The target was an (S)-ureidoglycine aminohydrolase cupin domain-containing protein.

Target sequence: MSDRLIRFDKAAMEPETGAPDKAKVRSGRPTQKTWNFEDDGNGLFAGIWESSAGEWDVEYTEWEFFHILEGVSVLTEEGGEPVKLTAGDSFVIRPGFKGRWRVVEPTKKHYVVKV

Starting minibinder sequence: MSKKFRKALKEVVKNRKKGFGVFQGQTKLDERMVLAFLKYAFDNKDEEAYKYFAKRGFSEKYAKKAIKAYREELKKQ

Predicted starting complex, target first:
Amino acid sequence: MSDRLIRFDKAAMEPETGAPDKAKVRSGRPTQKTWNFEDDGNGLFAGIWESSAGEWDVEYTEWEFFHILEGVSVLTEEGGEPVKLTAGDSFVIRPGFKGRWRVVEPTKKHYVVKV
Amino acid sequence: MSKKFRKALKEVVKNRKKGFGVFQGQTKLDERMVLAFLKYAFDNKDEEAYKYFAKRGFSEKYAKKAIKAYREELKKQ
């Protein structure tokens, strides 16, 4: 497979593990794993993200497209209505989004991020 | 990448004030994002560069340090 065509193969790399700052966590002990397969050096990222159950504050300065592969999450913008996220759903989050991500059942997504 | 520049990257990531989006707590990915910001800032006037960093949750103090360290890193090439 050439450098110009990249398969999202989790077995081919070790993920980076992380968790939101404790001050931003509203409930649970959510942790995330990210397999980042694309990094053009100019702020374009693409890969697979997974999170265990929990709820934390988010505030986006990046643009993100995502497609939910598995699980149940709820995304709520401040002042807005909760939006349920389940397998097959696709969304764009634009810079300035501030709210909460609640993982109800462990959630997996494909993402593309532009910073 | 020099020891000084790596330290500046870690400091700017550690002291980010907002922008807790997709890569929260994933330090290596956050450093890659900051490197992308520095490449953009290199091509702009200092005031515009600081504004660009501020919009992305970075303090002016640490943005200035990172920009300075990046410029020094480029001189070694």
């Amino acid at each position: 497979m050439s450098d110009r065509l990249i398969r999202f193969d989790k077995a081919a790399m070790e993920p980076e593990t992380g968790a939101p700052d404790k001050a931003k966590v509203r409930s649970g002990r959510p942790t995330q794993k990210t397999w980042n397969f694309e990094d053009d050096g100019n702020g374009l990222f693409a890969g697979i993200w997974e999170s265990s159950a929990g709820e934390w504050d988010v505030e986006y300065t990046e643009w993100e497209f995502f497609h939910i592969l598995e699980g149940v999450s709820v995304l709520t913008e401040e002042g807005g209505e909760p939006v349920k996220l389940t397998a097959g759903d696709s969304f764009v989050i634009r810079p300035g989004f501030k709210g909460r991500w609640r993982v109800v059942e462990p959630t997996k997504k494909h993402y593309v991020v532009k910073v | 990448m020099s020891k000084k520049f790596r330290k500046a990257l870690k400091e700017v990531v550690k002291n980010r004030k907002k922008g807790f989006g997709v890569f929260q707590g994933q330090t290596k990915l956050d450093e890659r994002m900051v490197l992308a910001f520095l490449k953009y800032a290199f091509d702009n006037k200092d005031e515009e560069a600081y504004k660009y960093f501020a919009k992305r949750g970075f303090s002016e103090k640490y943005a200035k340090k990172a920009i300075k360290a990046y410029r020094e890193e480029l001189k070694k090439q």

Every structure and binding outcome here was predicted by computer, and none was measured.

## Gln24 to Asp, Gln26 to Met

The first variant changed the binder's loop residues Gln24 to Asp and Gln26 to Met. Gln24 had touched the target's Pro20 and hydrogen-bonded to its Asp57 backbone, while Gln26 had hydrogen-bonded to the target's Glu16 backbone and Thr34.

Relative to the start, the pair seemed to favor complex formation in the prediction, and both were kept. Asp24 formed a salt bridge with the target's Lys24, and Met26 lay across target residues Glu16 to Gly18 and Gln32 to Thr34. Charge pairing, broader packing or both could have been responsible.

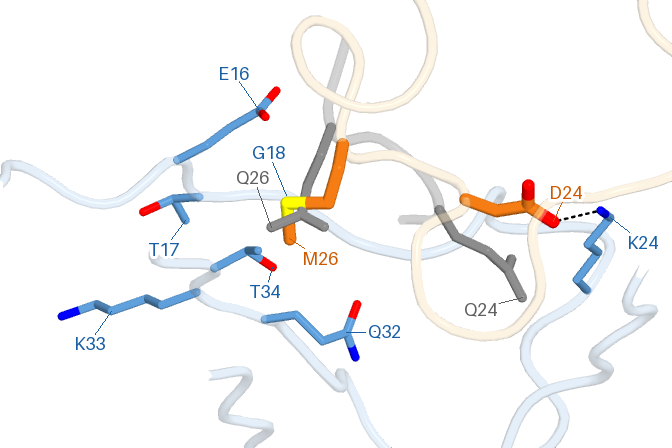
Gln24 to Asp and Gln26 to Met near the target's Lys24, Glu16 and Thr34, with old side chains gray, new ones orange and target residues blue. Each close-up shows one of several predicted models, with close polar atoms joined by dashes; the discussion ignores those that don't recur across predictions.

## Phe20 to Lys, Val22 to Glu, Phe23 to Gln

In the same binder loop, Phe20 became Lys, Val22 became Glu and Phe23 became Gln. On the target, Phe20 had grazed Glu59, Val22 had touched Trp49, and Phe23 had rested on Thr34 and Tyr111.

Once these were introduced, the design became a far weaker predicted binder and was dropped. No reliable pose emerged, perhaps because the loop had lost so much hydrophobic surface.

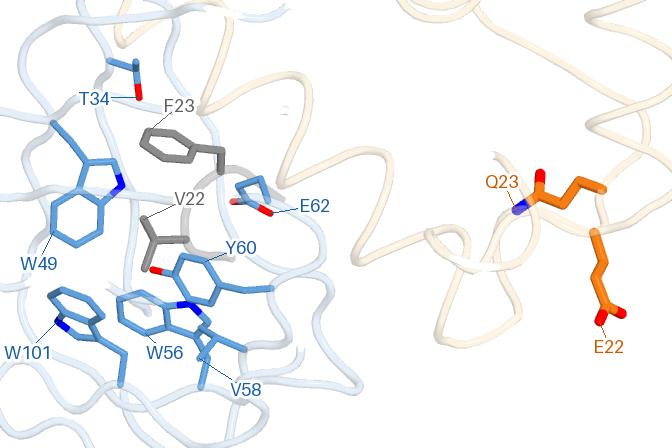
Val22 to Glu and Phe23 to Gln, overlaid on the earlier pose near the target's Thr34, Trp49 and Glu62.

## Val22 to Gly

The binder's Val22 was changed to Gly. It had packed against the target's Trp49 and made a backbone hydrogen bond to it.

The model said this weakened the interface, so Val stayed. Gly22 bonded to the target's Glu62 instead, and the binder's Phe23 lost touch with the target's Thr34. Removing the side chain probably cost packing and loosened the loop.

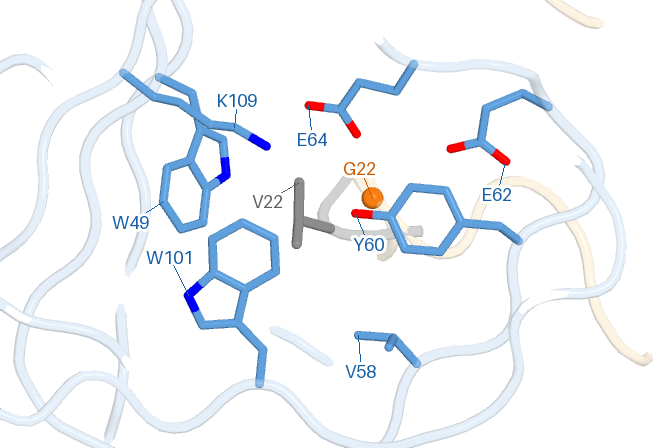
Val22 to Gly near the target's Trp49, Tyr60 and Glu62.

## Phe20 to Tyr

Changing the binder's Phe20 to Tyr added a hydroxyl to a ring that had only brushed the target's Glu59.

With that change, the binder was expected to bind far worse, and Phe stayed. Tyr20 packed on the target's Glu59, while the binder's Val22 lost its hydrogen bond to the target's Trp49. These modest shifts did not explain so large a drop.

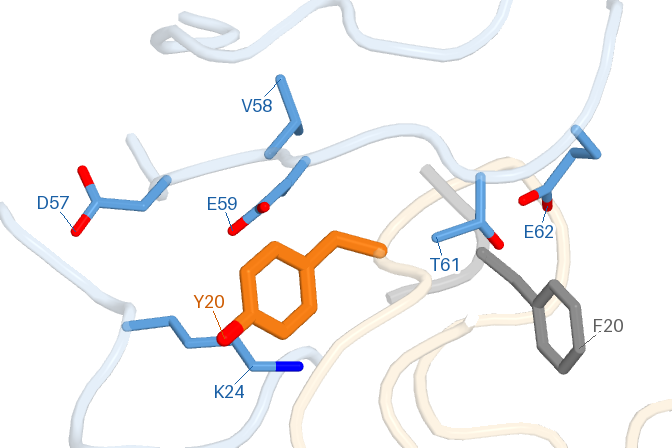
Phe20 to Tyr near the target's Lys24, Glu59 and Glu62.

## Lys18 to Val, Gly19 to Ser, Met26 to Gln

This variant changed the binder's Lys18 to Val, Gly19 to Ser and Met26 back to Gln. Lys18 had leaned on the target's Glu59 and Thr61, Gly19 had skimmed that same loop, and Met26 had covered the patch around the target's Glu16 and Thr34.

With these in place, predicted binding was far weaker than for the best design so far, and none was kept. Val18 missed the target's Thr61, Ser19 made only glancing contact, and Gln26 regained hydrogen bonding to the target's Thr34 but covered less surface. Lost packing may have contributed, though no single change could be blamed.

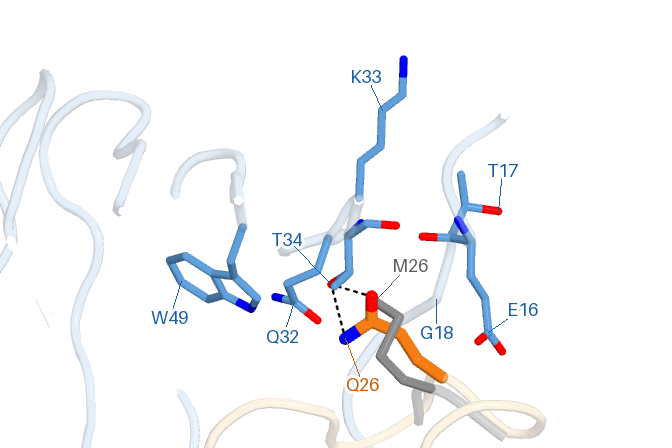
Met26 to Gln near the target's Glu16, Gln32 and Thr34.

## Phe23 to Gln, Phe37 to Leu

The binder's Phe23, which sat on the target's Thr34 and Tyr111, became Gln. Its Phe37, which touched the target's Val115 from the second helix, became Leu.

Compared with the best design so far, the pair was predicted to disfavor complex formation and was set aside. Leu37 still reached the target's Val115, whereas Gln23 traded the ring's packing for a hydrogen bond to the target's Glu64. That made position 23 the likelier cause.

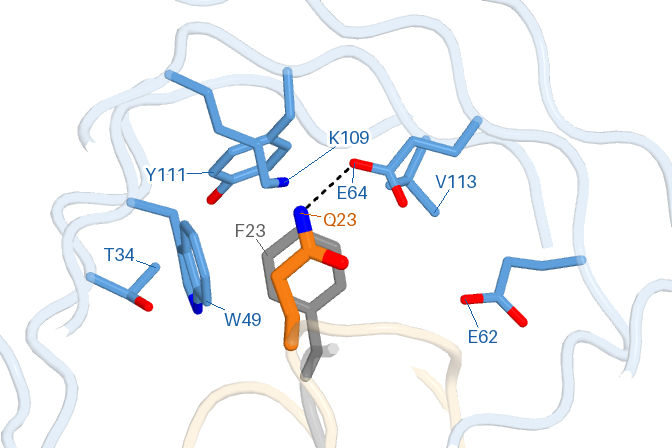
Phe23 to Gln near the target's Thr34, Glu64 and Tyr111.

## Arg16 to Leu, Met33 to Trp

Next, the binder's Arg16 became Leu and its Met33 became Trp. Arg16 had hydrogen-bonded to the target's Thr61, and Met33 had reached from the second helix to the target's Phe45 and Val115.

These changes gave a far weaker predicted binder, which was discarded. The model could not place it with confidence. Leu could not make Arg's side-chain hydrogen bonds, and rigid Trp may have been too bulky for Met's spot.

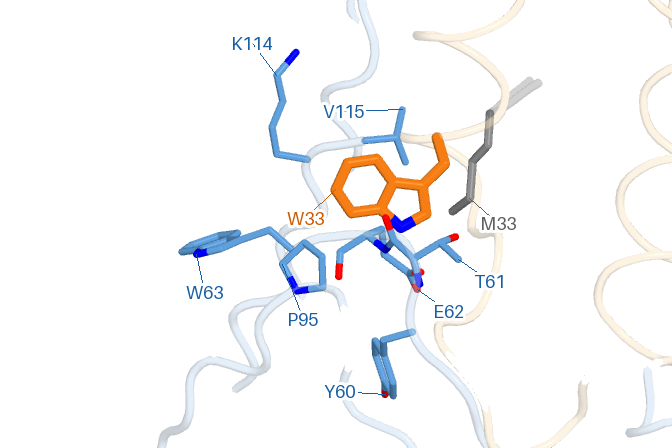
Met33 to Trp, overlaid on the earlier pose near the target's Glu62, Lys114 and Val115.

## Phe23 to Gln

Here the binder's Phe23 was changed to Gln alone, removing the ring that lay against the target's Thr34 and Tyr111.

According to the model, this greatly weakened the interface, so Phe stayed. Gln23 again hydrogen-bonded to the target's Glu64. A polar contact was apparently a poor substitute for burying an aromatic ring on these target strands.

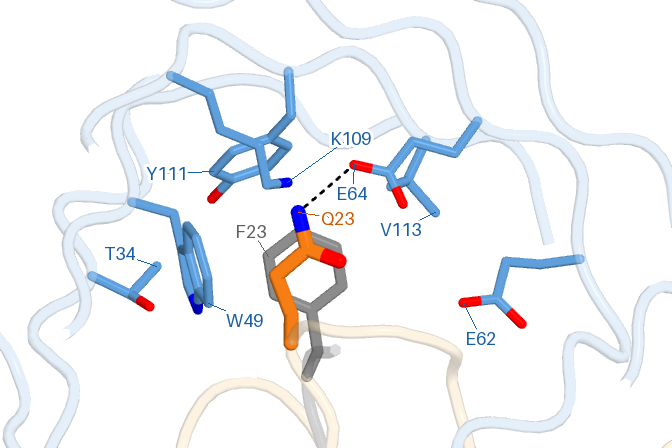
Phe23 to Gln near the target's Trp49, Glu64 and Tyr111.

## Val22 to Gly, Phe23 to Leu

This variant changed the binder's Val22 to Gly and Phe23 to Leu. Between them, the old residues had touched the target's Trp49, Thr34 and Tyr111.

With both made, the binder was expected to bind far worse, and neither was kept. Gly22 made backbone hydrogen bonds to the target's Trp49 and Tyr60, and Leu23 packed on its Trp49, Tyr111 and Val113. Shrinking neighboring side chains together may have left the site underfilled.

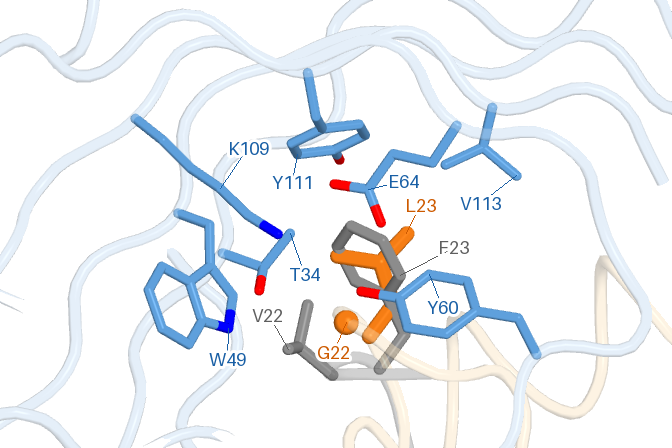
Val22 to Gly and Phe23 to Leu near the target's Trp49, Tyr111 and Val113.

## Gly21 to Lys, Leu29 to Asn, Arg56 to Leu

The binder's Gly21 became Lys, Leu29 became Asn and Arg56 became Leu. Gly21 and Arg56 had lightly touched the target's loop from Glu59 to Glu62. Leu29, in the second helix, had packed on the target's Thr34 and Asn36.

With the trio in place, computed binding was far weaker than for the best design so far, which stood. There was no dependable pose to inspect. Crowding at position 21 and lost hydrophobic packing at 29 were both plausible causes.

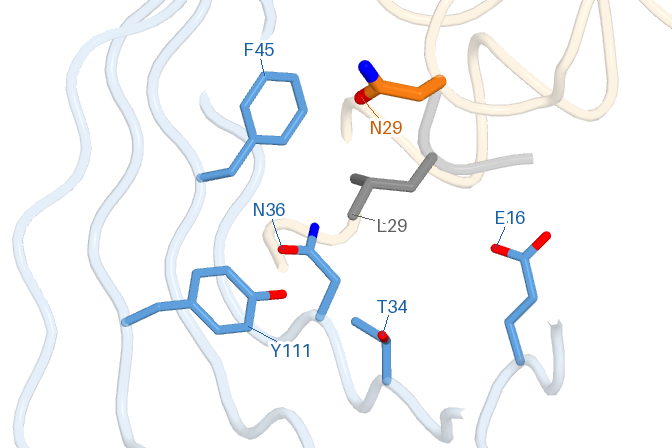
Leu29 to Asn, overlaid on the earlier pose near the target's Thr34, Asn36 and Phe45.

## Gly21 to Asn, Arg32 to Glu

The binder's Gly21, beside the target's Glu59, Tyr60 and Glu62, became Asn. Its helical Arg32, which formed a salt bridge with the target's Asp39 and lay on its Phe45, became Glu.

Relative to the best design so far, the pair strongly disfavored the modelled complex and was dropped. The binder's position was again uncertain. Glu32 may have repelled the target's Asp39, or the loop may have needed glycine's freedom to bend.

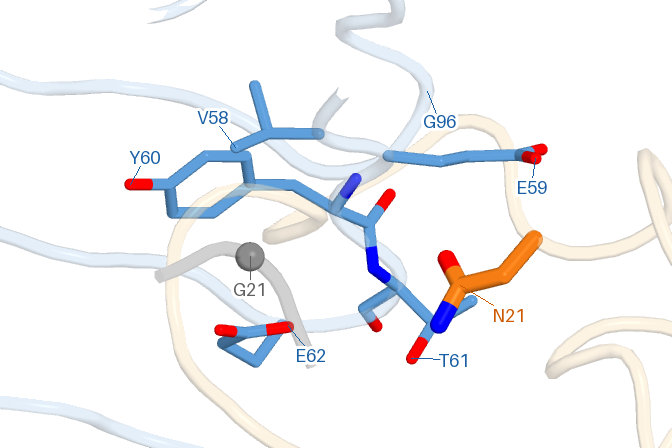
Gly21 to Asn, overlaid on the earlier pose near the target's Glu59, Tyr60 and Glu62.

## Asn44 to Leu

The binder's Asn44 was changed to Leu. It sat in a loop after the second helix and had no consistent contact with the target.

Once Leu was introduced, the design became a tighter predicted binder and the best design so far. Leu44 made no lasting contact either, so the interface offered no explanation. An effect on the binder's own fold was one possibility.

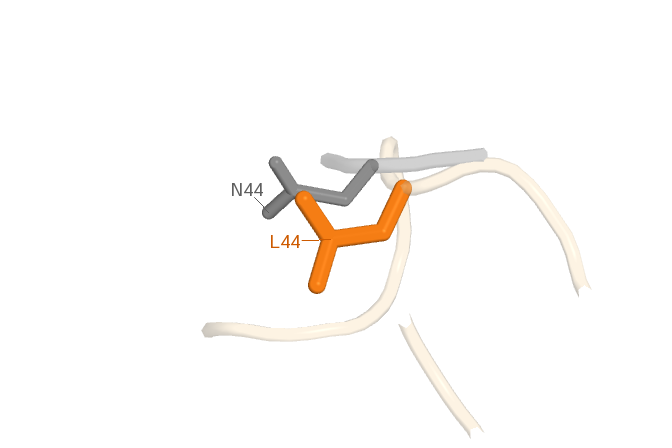
Asn44 to Leu, with no target residue close enough to be drawn.

## Lys18 to Thr, Gly19 to Thr

The binder's Lys18 and Gly19 both became Thr. Lys18 had lain on the target's Glu59 and Thr61, and Gly19 now shared a backbone hydrogen bond with that Glu59.

The model said the pair sharply weakened the interface, and it was left behind. Both threonines only grazed the target's Lys24 and Glu59, and the binder's Phe20 also lost its backbone bond to Glu59. The branched side chains may have distorted the loop.

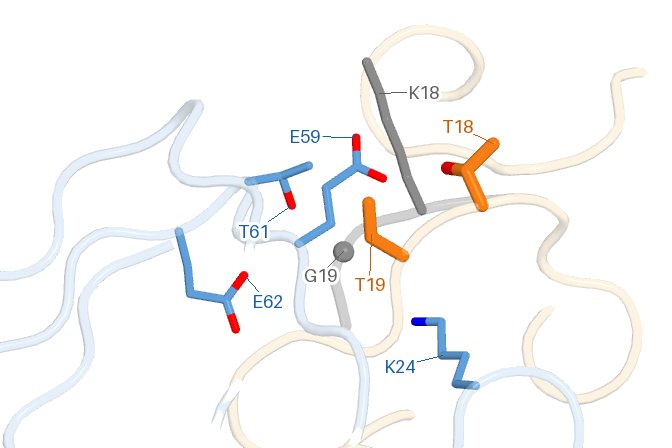
Lys18 to Thr and Gly19 to Thr near the target's Lys24, Glu59 and Thr61.

## Val22 to Gly alongside Leu44

The binder's Val22 was changed to Gly again, this time with Leu44 present. Val22 had been packing on the target's Trp49 and Tyr111.

With this change, the binder was expected to bind worse, so Val remained. Gly22 hydrogen-bonded to the target's Trp49 and Tyr60, and the binder's Phe23 gained contact with that Trp49. However, the binder's Phe20 lost its hold on the target's Lys24 and Glu59. The loop apparently rearranged without making up for the missing side chain.

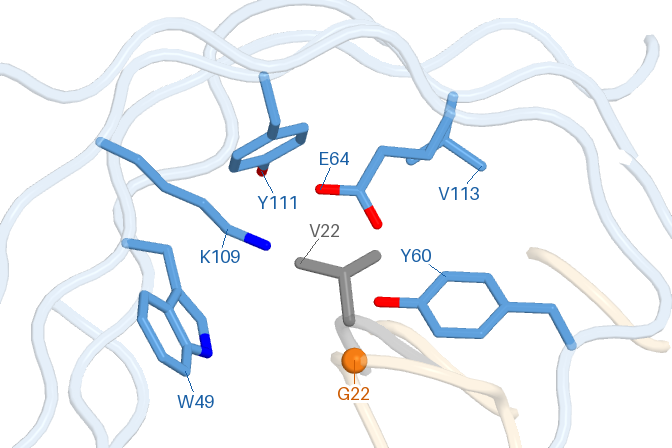
Val22 to Gly near the target's Trp49, Tyr60 and Tyr111.

## Gly19 to Asp, Asp24 to Leu, Lys28 to Arg

This variant changed the binder's Gly19 to Asp, Asp24 to Leu and Lys28 to Arg. The old residues had engaged the target's Glu59, Lys24 and Glu16, respectively.

With these in place, predicted binding was far weaker than for the best design so far, and all were discarded. No trustworthy pose was found. Leu24 could not form the salt bridge, and Asp19 may have been repelled by the target's acidic loop.

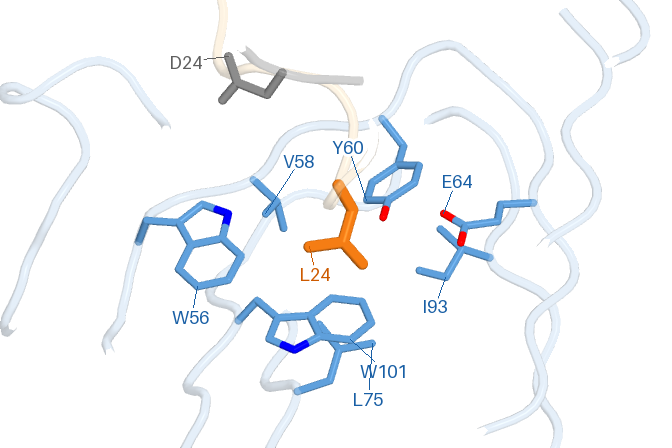
Asp24 to Leu, overlaid on the earlier pose near the target's Trp56, Val58 and Tyr60.

## Phe20 to Leu

The binder's Phe20 was changed to Leu. In the best design so far, it packed on the target's Lys24 and made a backbone hydrogen bond with its Glu59.

Against that design, Leu was predicted to strongly disfavor complex formation, so Phe stayed. The model settled on no clear pose. Since Tyr had also fared badly, the position seemed to need Phe's particular shape and nonpolar ring.

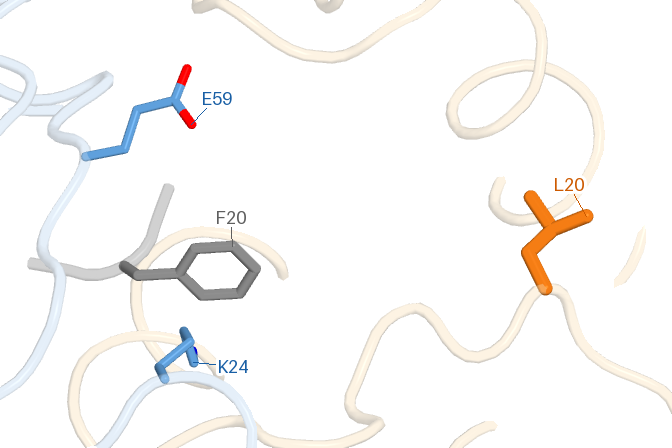
Phe20 to Leu, overlaid on the earlier pose near the target's Lys24 and Glu59.

## Val22 to Gly, Phe37 to Leu, Tyr40 to Gln

The binder's Val22 became Gly, Phe37 became Leu and Tyr40 became Gln. Val22 had touched the target's Trp49 and Tyr111, and Phe37 its Val115. Tyr40, in the second helix, had made no regular contact.

Once all three were introduced, the design became a tighter predicted binder, and they were carried forward. Gln40 hydrogen-bonded to the backbone of the target's Asn42 and Val115, Leu37 retained the Val115 contact, and Gly22 bonded to the target's Glu62. The binder's Lys18 also gained a salt bridge with the target's Glu59. Because Gly22 alone had twice lowered predicted binding, the helix changes probably contributed, though neither was tested alone.

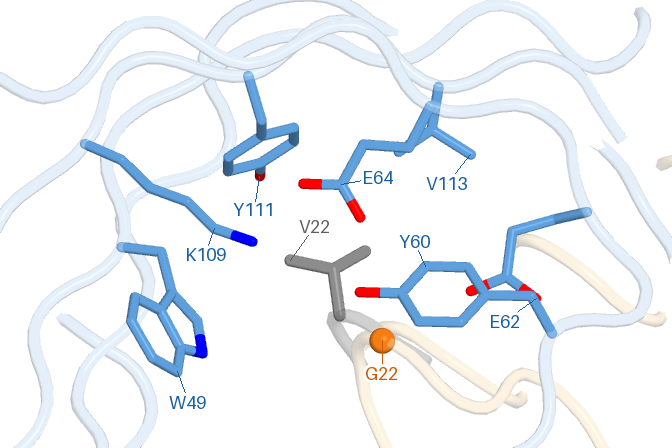
Val22 to Gly near the target's Trp49, Glu62 and Tyr111.

## Arg32 to Lys

The binder's Arg32 was changed to Lys. It had formed a salt bridge with the target's Asp39 and packed on that residue and the target's Phe45.

The model said this left the interface about as strong, and Arg was retained. Lys32 kept the Phe45 contact but lost the salt bridge, suggesting that this particular bond was dispensable while a long, positive side chain remained.

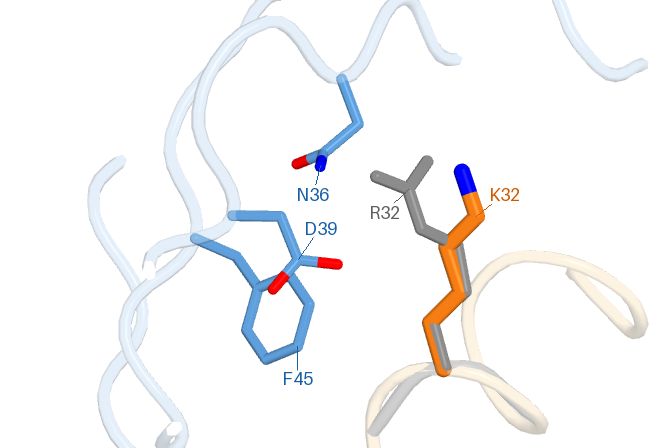
Arg32 to Lys near the target's Asn36, Asp39 and Phe45.

## What the predictions favored

The best design overall carried Val22 to Gly, Gln24 to Asp, Gln26 to Met, Phe37 to Leu, Tyr40 to Gln and Asn44 to Leu. It was predicted to bind far better than the start, with a confidently modelled interface.

Final sequence: MSKKFRKALKEVVKNRKKGFGGFDGMTKLDERMVLALLKQAFDLKDEEAYKYFAKRGFSEKYAKKAIKAYREELKKQ

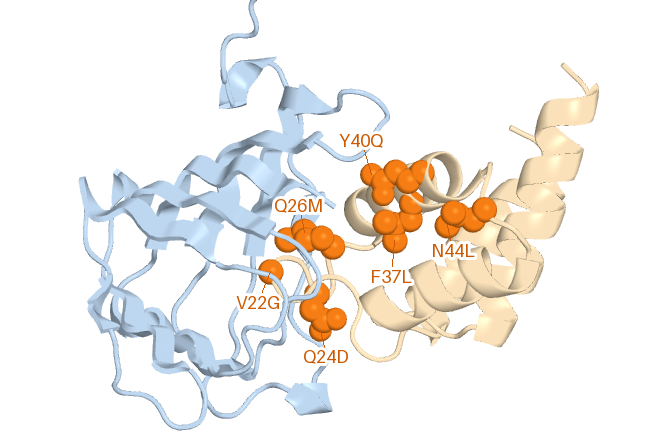
The final complex, with the target pale blue, the binder pale orange and side chains that differ from the start as orange spheres.

In the binder's loop, the predictions favored Phe20, finally against the target's Glu62 and Val115, and Phe23, against its Trp49, Tyr111 and Val113. Lys18 and Asp24 supplied opposite charges for the target's Glu59 and Lys24, while Met26 covered the strands around its Glu16 and Thr34. Binder glycines 19 and 21 offered backbone hydrogen bonds to the target's acidic loop.

Along the second helix, the favored design set hydrophobic Leu29, Met33 and Leu37 against the target's Phe45 and Val115 patch, with Arg or Lys at 32 near its Asp39 and polar Gln40 reaching its backbone. Leu44 helped without any steady target contact.

The predictions argued most clearly against Tyr or Leu at binder position 20, Gln at 23, and Gly at 22 without the accompanying helix changes. Side chains at 19 or 21, Asn at 29, Glu at 32 and Trp at 33 also looked worth avoiding, though each was tried only alongside other changes.